User: Here are the two sequences.

Target, an ArsC/Spx/MgsR family protein from Streptomyces: MEIWINPACSKCRSALTLLDAEGADYTVRRYLEDVPSEDEIREVLGRLGLEPWDITRTSDALAKETGVRDLPREETDGARARWIAHLAAHPKLIQRPIITAEDGTAVVARSEEAVRDALLRSGGAGRE

Starting nanobody: EVQLVESGGGLVQAGGSLRLSCVASGIDVEESRLAWYRQPPGNERDWVATINPKTANYADSVKGRFTVSRDNAKNTLYLQMNSLEPEDTATYYCWDNDHKIWGQGTLVTVSS

The two are predicted to dock like this:
Amino acid sequence: MEIWINPACSKCRSALTLLDAEGADYTVRRYLEDVPSEDEIREVLGRLGLEPWDITRTSDALAKETGVRDLPREETDGARARWIAHLAAHPKLIQRPIITAEDGTAVVARSEEAVRDALLRSGGAGRE
Amino acid sequence: EVQLVESGGGLVQAGGSLRLSCVASGIDVEESRLAWYRQPPGNERDWVATINPKTANYADSVKGRFTVSRDNAKNTLYLQMNSLEPEDTATYYCWDNDHKIWGQGTLVTVSS
Repeated sequence: MEIWINPACSKCRSALTLLDAEGADYTVRRYLEDVPSEDEIREVLGRLGLEPWDITRTSDALAKETGVRDLPREETDGARARWIAHLAAHPKLIQRPIITAEDGTAVVARSEEAVRDALLRSGGAGRE
Repeated sequence: EVQLVESGGGLVQAGGSLRLSCVASGIDVEESRLAWYRQPPGNERDWVATINPKTANYADSVKGRFTVSRDNAKNTLYLQMNSLEPEDTATYYCWDNDHKIWGQGTLVTVSS
């Protein structure tokens, strides 16, 4: 289990607190320091089953400053590639935390339910 | 009830081709976010491809060789695998992200 963390984010701290209480084994990716490549973002989007605009913090002041809101939201290779390049250049815009479970699937883990779902898929009892 | 049933696995020589099928019930594949994963023998399950309603996203290791598609009339997701390599040997699974449901898997063995 890998988790993409911004330590300043309360949702990230809540997710780690829950994982620690459950005795989970995980690795931390500090994605603002160890910035994901475009290929890594594309892979995590595939594991999430989401488009890049689904994981973009568009209400952040950086979104306005960098113009990400003006990018096309078409489900085309070209539009997706432009959004992914933008997120790689401005990783603060990536929604967090993101957990990749042991079964290879991922979630944007901003709720207790989402964190528990990732934990379940990482070797918890009752896999479905 | 959502169910996914994979088929089309088998033994194939390196450089060969194979098409996998994932027949769905309880969902419409046309509107669904579905994916293919694979689990090599003795290894973790890993992502292969995801299909959204209009486009697909591929792992770098299969890009250009594998193609995901739908047949909405048969409610079926396909994985066309070309230029197969021994490293493609795995059990292949269909995944429904929205319902968190796995298929049972189909084994692909690529011999050198």

Where do they meet?

Expert: The site centers on the target's helix from Arg42 to Leu48 and the following loop, with Gly49 and Glu51. Target Glu75 and Arg80 lie on one flank, Asp103 to Thr105 and Arg121 on the other. The nanobody, numbered sequentially, uses both its CDR loops and its framework. Every structure here, and every rise, fall or tie, is computed rather than measured.

User: What does Asn97Phe do, in the binder's CDR3?

Expert: It ranks higher than the start and is carried forward. Asparagine hydrogen-bonds to the backbone of target Leu48, whereas phenylalanine lies against Arg47, Leu48 and Gly49. Covering this helix end with a ring seems worth more than the polar bond. Binder Lys100 also gains a salt bridge to target Asp117.

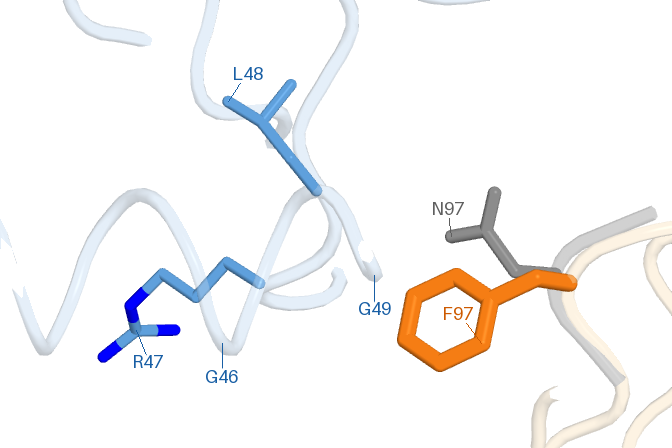
Asn97Phe near target Arg47, Leu48 and Gly49, with the old side chain gray, the new one orange and target residues blue. The close-ups each come from a single predicted structure, whose polar contacts are dashed; some don't hold up in repeat predictions, and the text doesn't count them.

User: And Phe97Gly at the same position?

Expert: Computed binding drops sharply, so phenylalanine stays. No reliable binding arrangement emerges. Glycine has nothing with which to cover target Arg47 to Gly49, and it may also loosen CDR3.

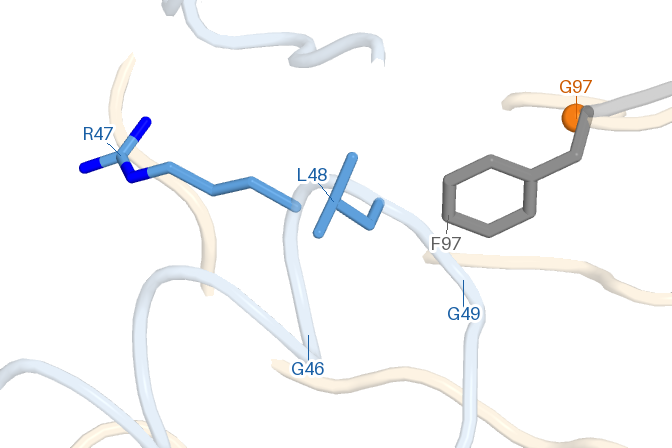
Phe97Gly, laid onto the earlier design's pose, near target Gly46 to Gly49.

User: How does Thr55Ser fare in CDR2?

Expert: It ranks about level with the best design so far and is not kept. Serine preserves the hydrogen bond to target Arg80 and trades contact with Glu75 for a bond to Glu51. Threonine's methyl group appears dispensable.

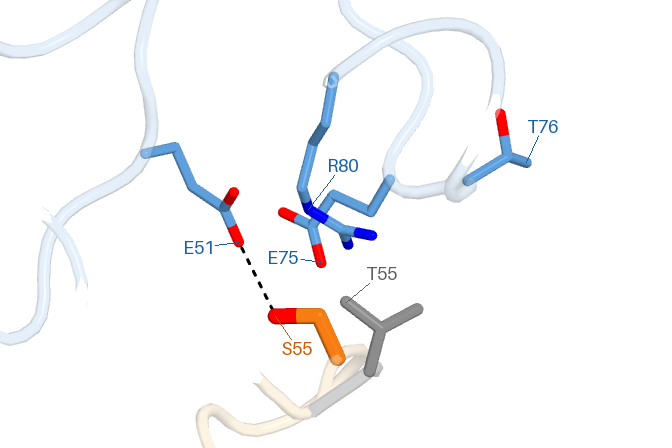
Thr55Ser among target Glu51, Glu75, Thr76 and Arg80.

User: What about Arg33Trp in CDR1?

Expert: That is a large predicted loss, and arginine stays. Arginine hydrogen-bonds to the backbone of target Gly49, while the tryptophan variant cannot be placed with confidence. A rigid ring may be unable to reproduce the reach of arginine's polar tip.

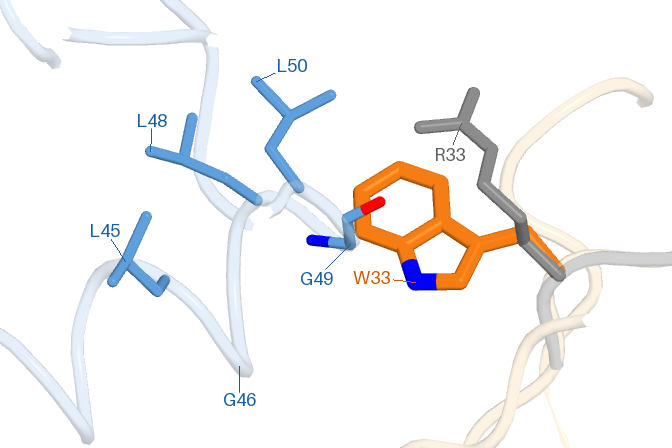
Arg33Trp, laid onto the earlier design's pose, near target Leu48, Gly49 and Leu50.

User: What happens with Asn52Gly in CDR2?

Expert: Computed binding is essentially unchanged, and the replacement is set aside. The hydrogen bond to target Glu51 disappears and glycine makes no lasting contact, so that bond seems to count for little in this design.

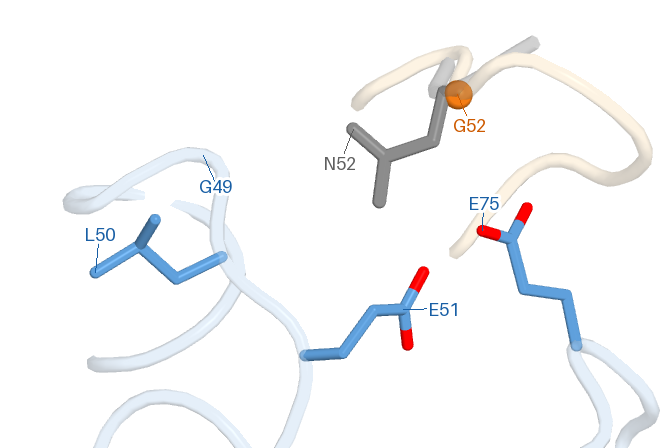
Asn52Gly beside target Gly49, Leu50, Glu51 and Glu75.

User: What does Arg33Ser do?

Expert: It ranks far lower and is dropped. Serine only grazes target Gly49, probably being too short to make arginine's bond. The binder's framework also loses contacts, including Trp102's hydrogen bond to target Asp103, which suggests an effect across the interface.

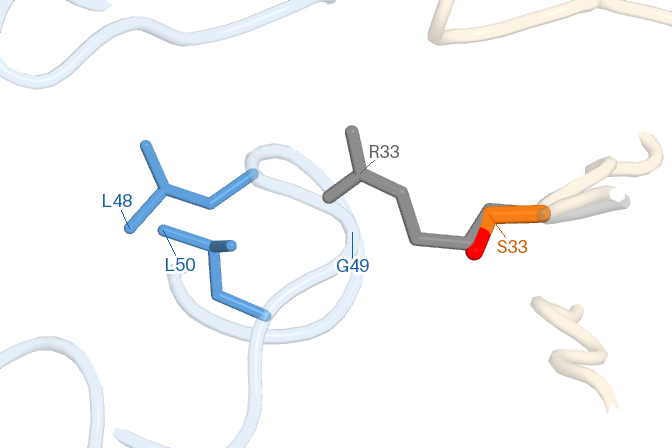
Arg33Ser facing target Leu48, Gly49 and Leu50.

User: How about Pro53Thr in CDR2?

Expert: It is predicted to bind more tightly and becomes the best design so far. Proline has no stable contact, whereas threonine rests against target Glu75 and hydrogen-bonds to it through both side chain and backbone. Binder Lys54 and Thr55 form new bonds to Glu75 too. Removing proline frees a backbone NH and may let the whole loop settle around this acidic residue.

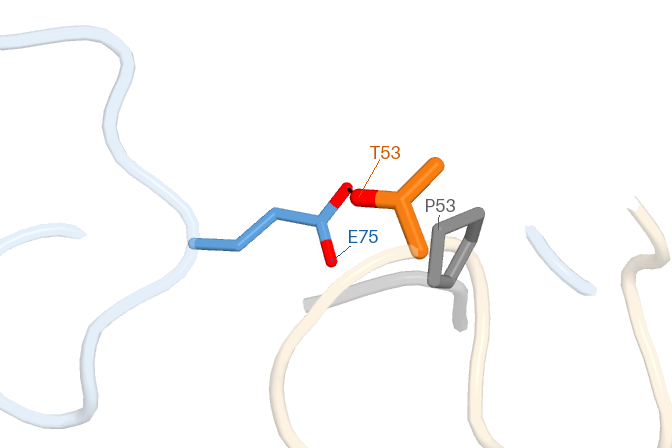
Pro53Thr next to target Glu75.

User: And Ala56Val, further along that loop?

Expert: The result is a tie in silico, so alanine remains. Alanine only brushes target Asp77 and Arg80, and valine only Asp77. The extra hydrophobic bulk apparently finds little to cover.

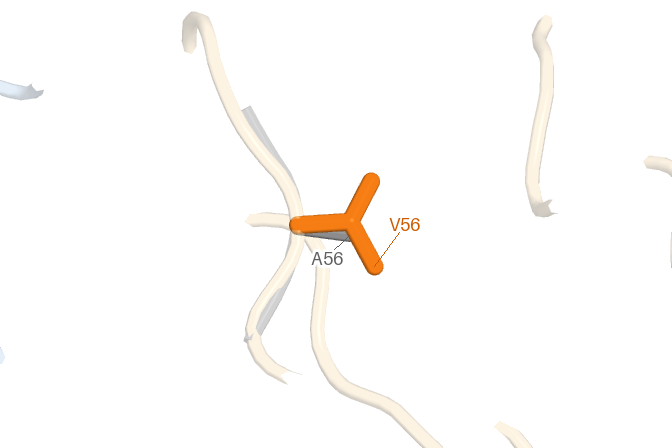
Ala56Val, with no target residue close enough to be drawn.

User: What does Asn52Gly do now that Thr53 is present?

Expert: This time computed binding goes down, and asparagine stays. The bond to target Glu51 is lost again, but binder Thr50 also loses contact with target Gly46, and binder Thr55 its backbone bond to Arg80. Perhaps the loop depends more on Asn52 once proline no longer stiffens it.

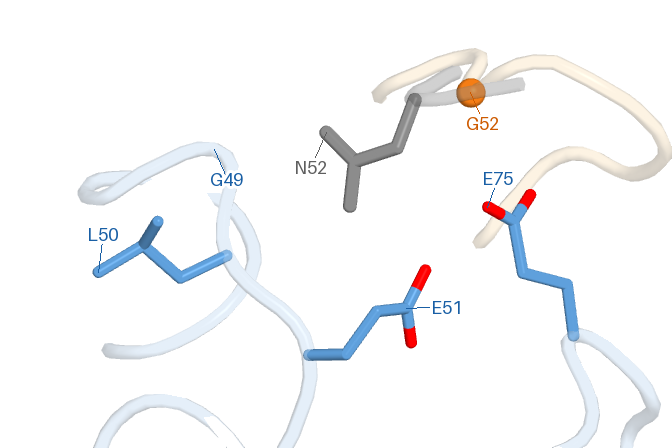
Asn52Gly near target Gly49, Leu50, Glu51 and Glu75.

User: What comes of Asn57Arg, also in CDR2?

Expert: It underperforms in silico and is discarded. Asparagine touches target Arg42 and bonds to its backbone. Arginine instead bonds to the Leu50 backbone and forms a salt bridge with Glu51, but it puts a positive charge against target Arg80. Binder Thr53 and Lys54 also lose their bonds to Glu75. These costs plausibly outweigh the salt bridge.

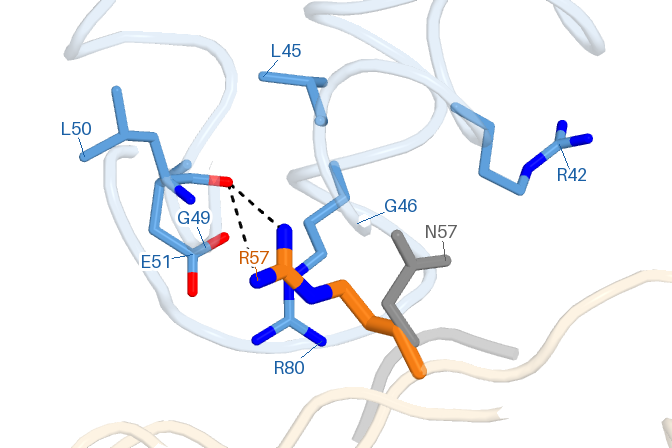
Asn57Arg among target Arg42, Leu50, Glu51 and Arg80.

User: And Arg33Leu?

Expert: It is predicted to bind much more weakly, so arginine is retained. The modelled complex is too uncertain to read, but leucine's nonpolar side chain cannot supply the hydrogen bond to target Gly49.

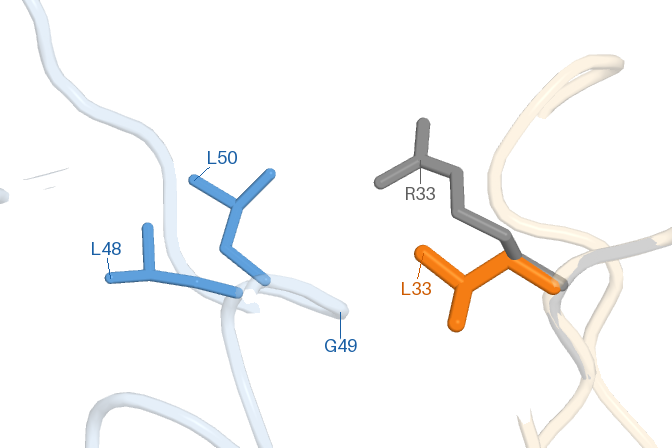
Arg33Leu, laid onto the earlier design's pose, near target Leu48, Gly49 and Leu50.

User: How does Thr53Asn compare?

Expert: It ranks about the same, and threonine stays. Asparagine still leans on target Glu75 but lacks threonine's hydrogen bonds to it. The earlier gain may therefore owe more to removing proline than to those particular bonds.

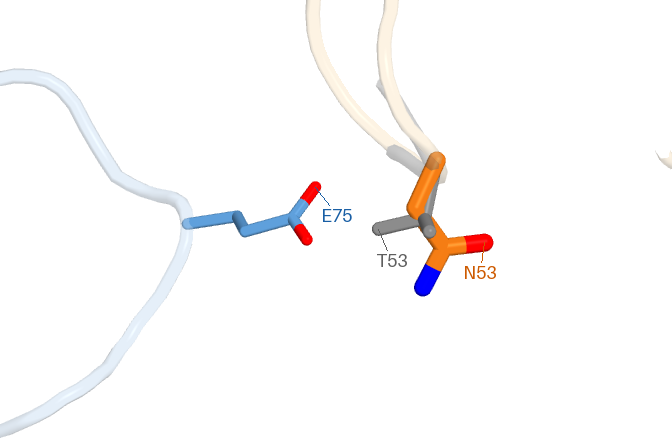
Thr53Asn beside target Glu75.

User: What is the effect of Lys100Pro in CDR3?

Expert: It brings a predicted loss and is not adopted. Lysine lies along target Asp117 and Arg121 and pairs its charge with Asp117. Proline hardly reaches Arg121, and binder Trp95 loses contact with that residue as well. Both the missing charge and a constrained backbone could contribute.

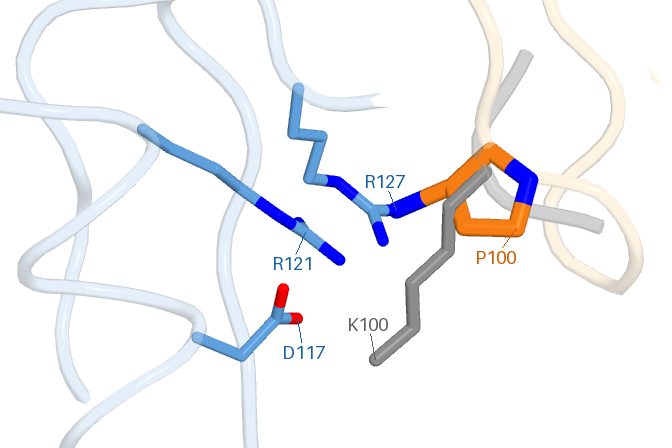
Lys100Pro near target Asp117, Arg121 and Arg127.

User: What about Thr55Lys?

Expert: Computed binding holds steady, and threonine is kept. Lysine gains a salt bridge to target Asp77 and retains the backbone bond to Arg80, but gives up threonine's side-chain bonds to Glu75 and Arg80. The exchange seems to balance.

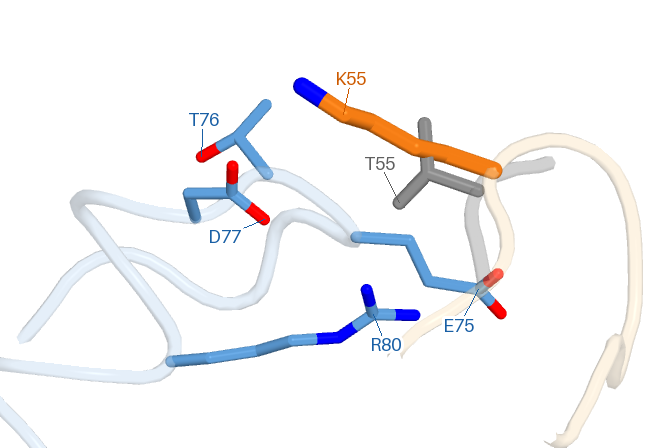
Thr55Lys among target Glu75, Thr76, Asp77 and Arg80.

User: How does Arg33Tyr do?

Expert: It falls far below the best design so far in the ranking and is dropped. No dependable complex is predicted. Tyrosine can donate a hydrogen bond, yet it fares poorly like tryptophan, serine and leucine, so arginine's combination of reach, flexibility and charge probably matters at target Gly49.

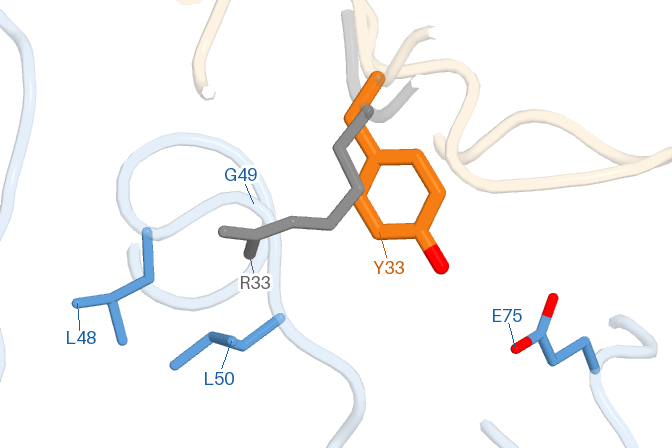
Arg33Tyr near target Leu48, Gly49, Leu50 and Glu75.

User: And Phe97Ile?

Expert: Computed binding goes down, so phenylalanine stays. Of the ring's contacts with target Arg47, Leu48 and Gly49, isoleucine keeps only Gly49. Binder Tyr37 also loses its bond to the backbone of target Gly104. A broad, flat side chain seems to suit this spot better than a branched one.

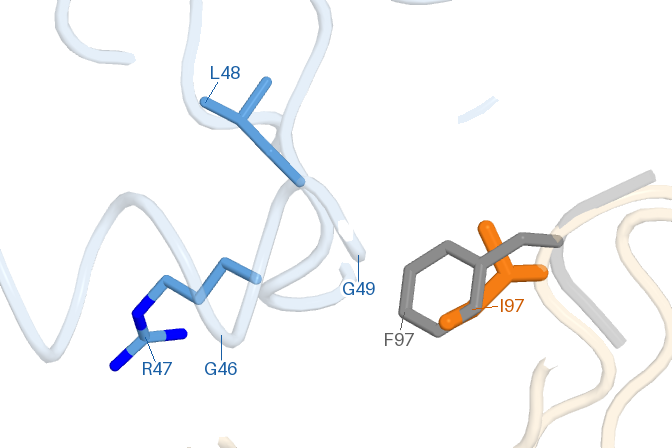
Phe97Ile against target Gly46 to Gly49.

User: What happens with Asn57Tyr?

Expert: This step outperforms the best design so far in silico and takes its place. Tyrosine gives up asparagine's bond to the backbone of target Arg42, but nestles against Arg42, Leu45, Gly46 and Arg80 and hydrogen-bonds to the backbone of Leu45, Gly46 and Leu50. Binder Asn52 gains a bond to Leu50 too. The ring likely fills the space while its hydroxyl engages the backbone, without the charge that arginine brought near Arg80.

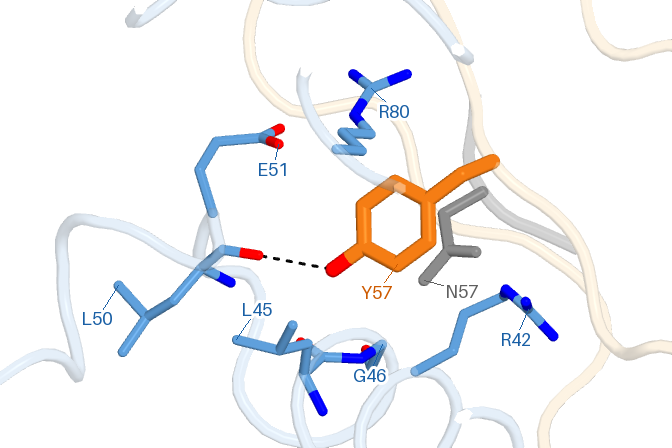
Asn57Tyr among target Arg42, Leu45, Gly46, Leu50 and Arg80.

User: What about its neighbor, Tyr58Arg?

Expert: It ranks lower, and tyrosine remains. Either residue only skims target Arg42, so direct contacts do not explain the result. The cause may be indirect, since binder Trp47 loses contact with target Arg42 and binder Asn52 its bond to Leu50.

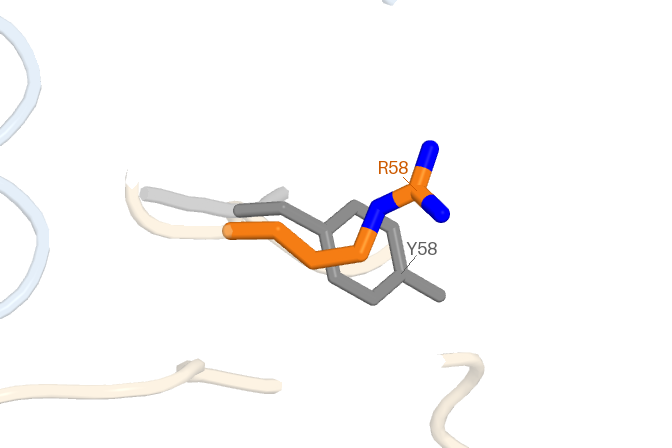
Tyr58Arg, with no target residue near enough to be drawn.

User: How does Thr53Asn fare with Tyr57 present?

Expert: There is no clear predicted change, so threonine is kept. Asparagine retains the backbone hydrogen bond to target Glu75 and loses the side-chain contacts, again suggesting that threonine's hydroxyl is not essential.

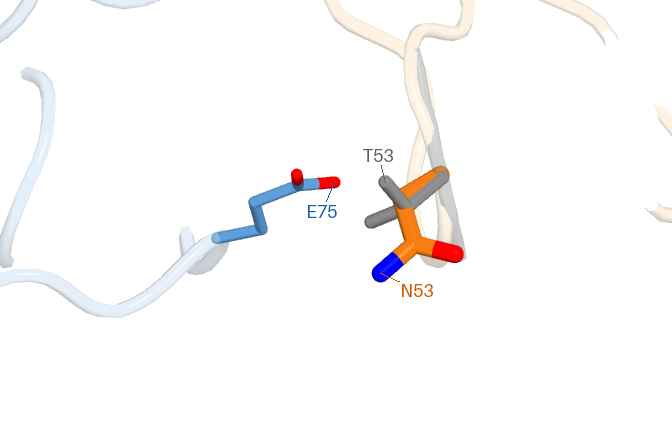
Thr53Asn alongside target Glu75.

User: Which design comes out best overall?

Expert: The one combining Pro53Thr, Asn57Tyr and Asn97Phe. It ranks far higher than the start, and its interface is predicted with confidence.

Its sequence is: EVQLVESGGGLVQAGGSLRLSCVASGIDVEESRLAWYRQPPGNERDWVATINTKTAYYADSVKGRFTVSRDNAKNTLYLQMNSLEPEDTATYYCWDFDHKIWGQGTLVTVSS

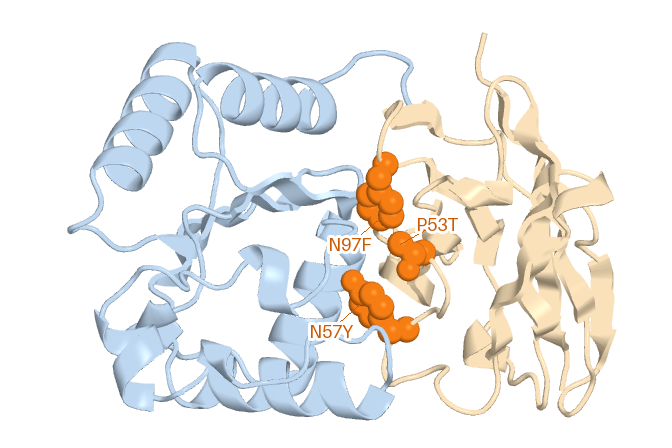
The whole final complex, with the target pale blue, the binder pale orange and side chains that differ from the start as orange spheres.

User: So what does this target want from a binder?

Expert: The predictions favor covering the target's Arg42 to Leu50 stretch with aromatic rings and hydrogen-bonding to its backbone. On the binder, that means arginine at 33 reaching target Gly49, phenylalanine at 97 over Leu48 and Gly49, and tyrosine at 57 beside Leu45 and Gly46. On the flanks, they favor threonine or asparagine at 53 facing target Glu75, and lysine at 100 pairing with Asp117. Binder Asn52 and Tyr58 are worth keeping, while 55 and 56 tolerate the replacements tried. Binder Tyr37, Trp47, Trp95 and Trp102 also line the modelled interface, though none is varied here.

Above all, the predictions argue against replacing binder Arg33 or stripping position 97 to glycine. They also disfavor isoleucine at 97, proline at 53 or 100, and arginine at 57 or 58. A new salt bridge alone does not assure a predicted gain.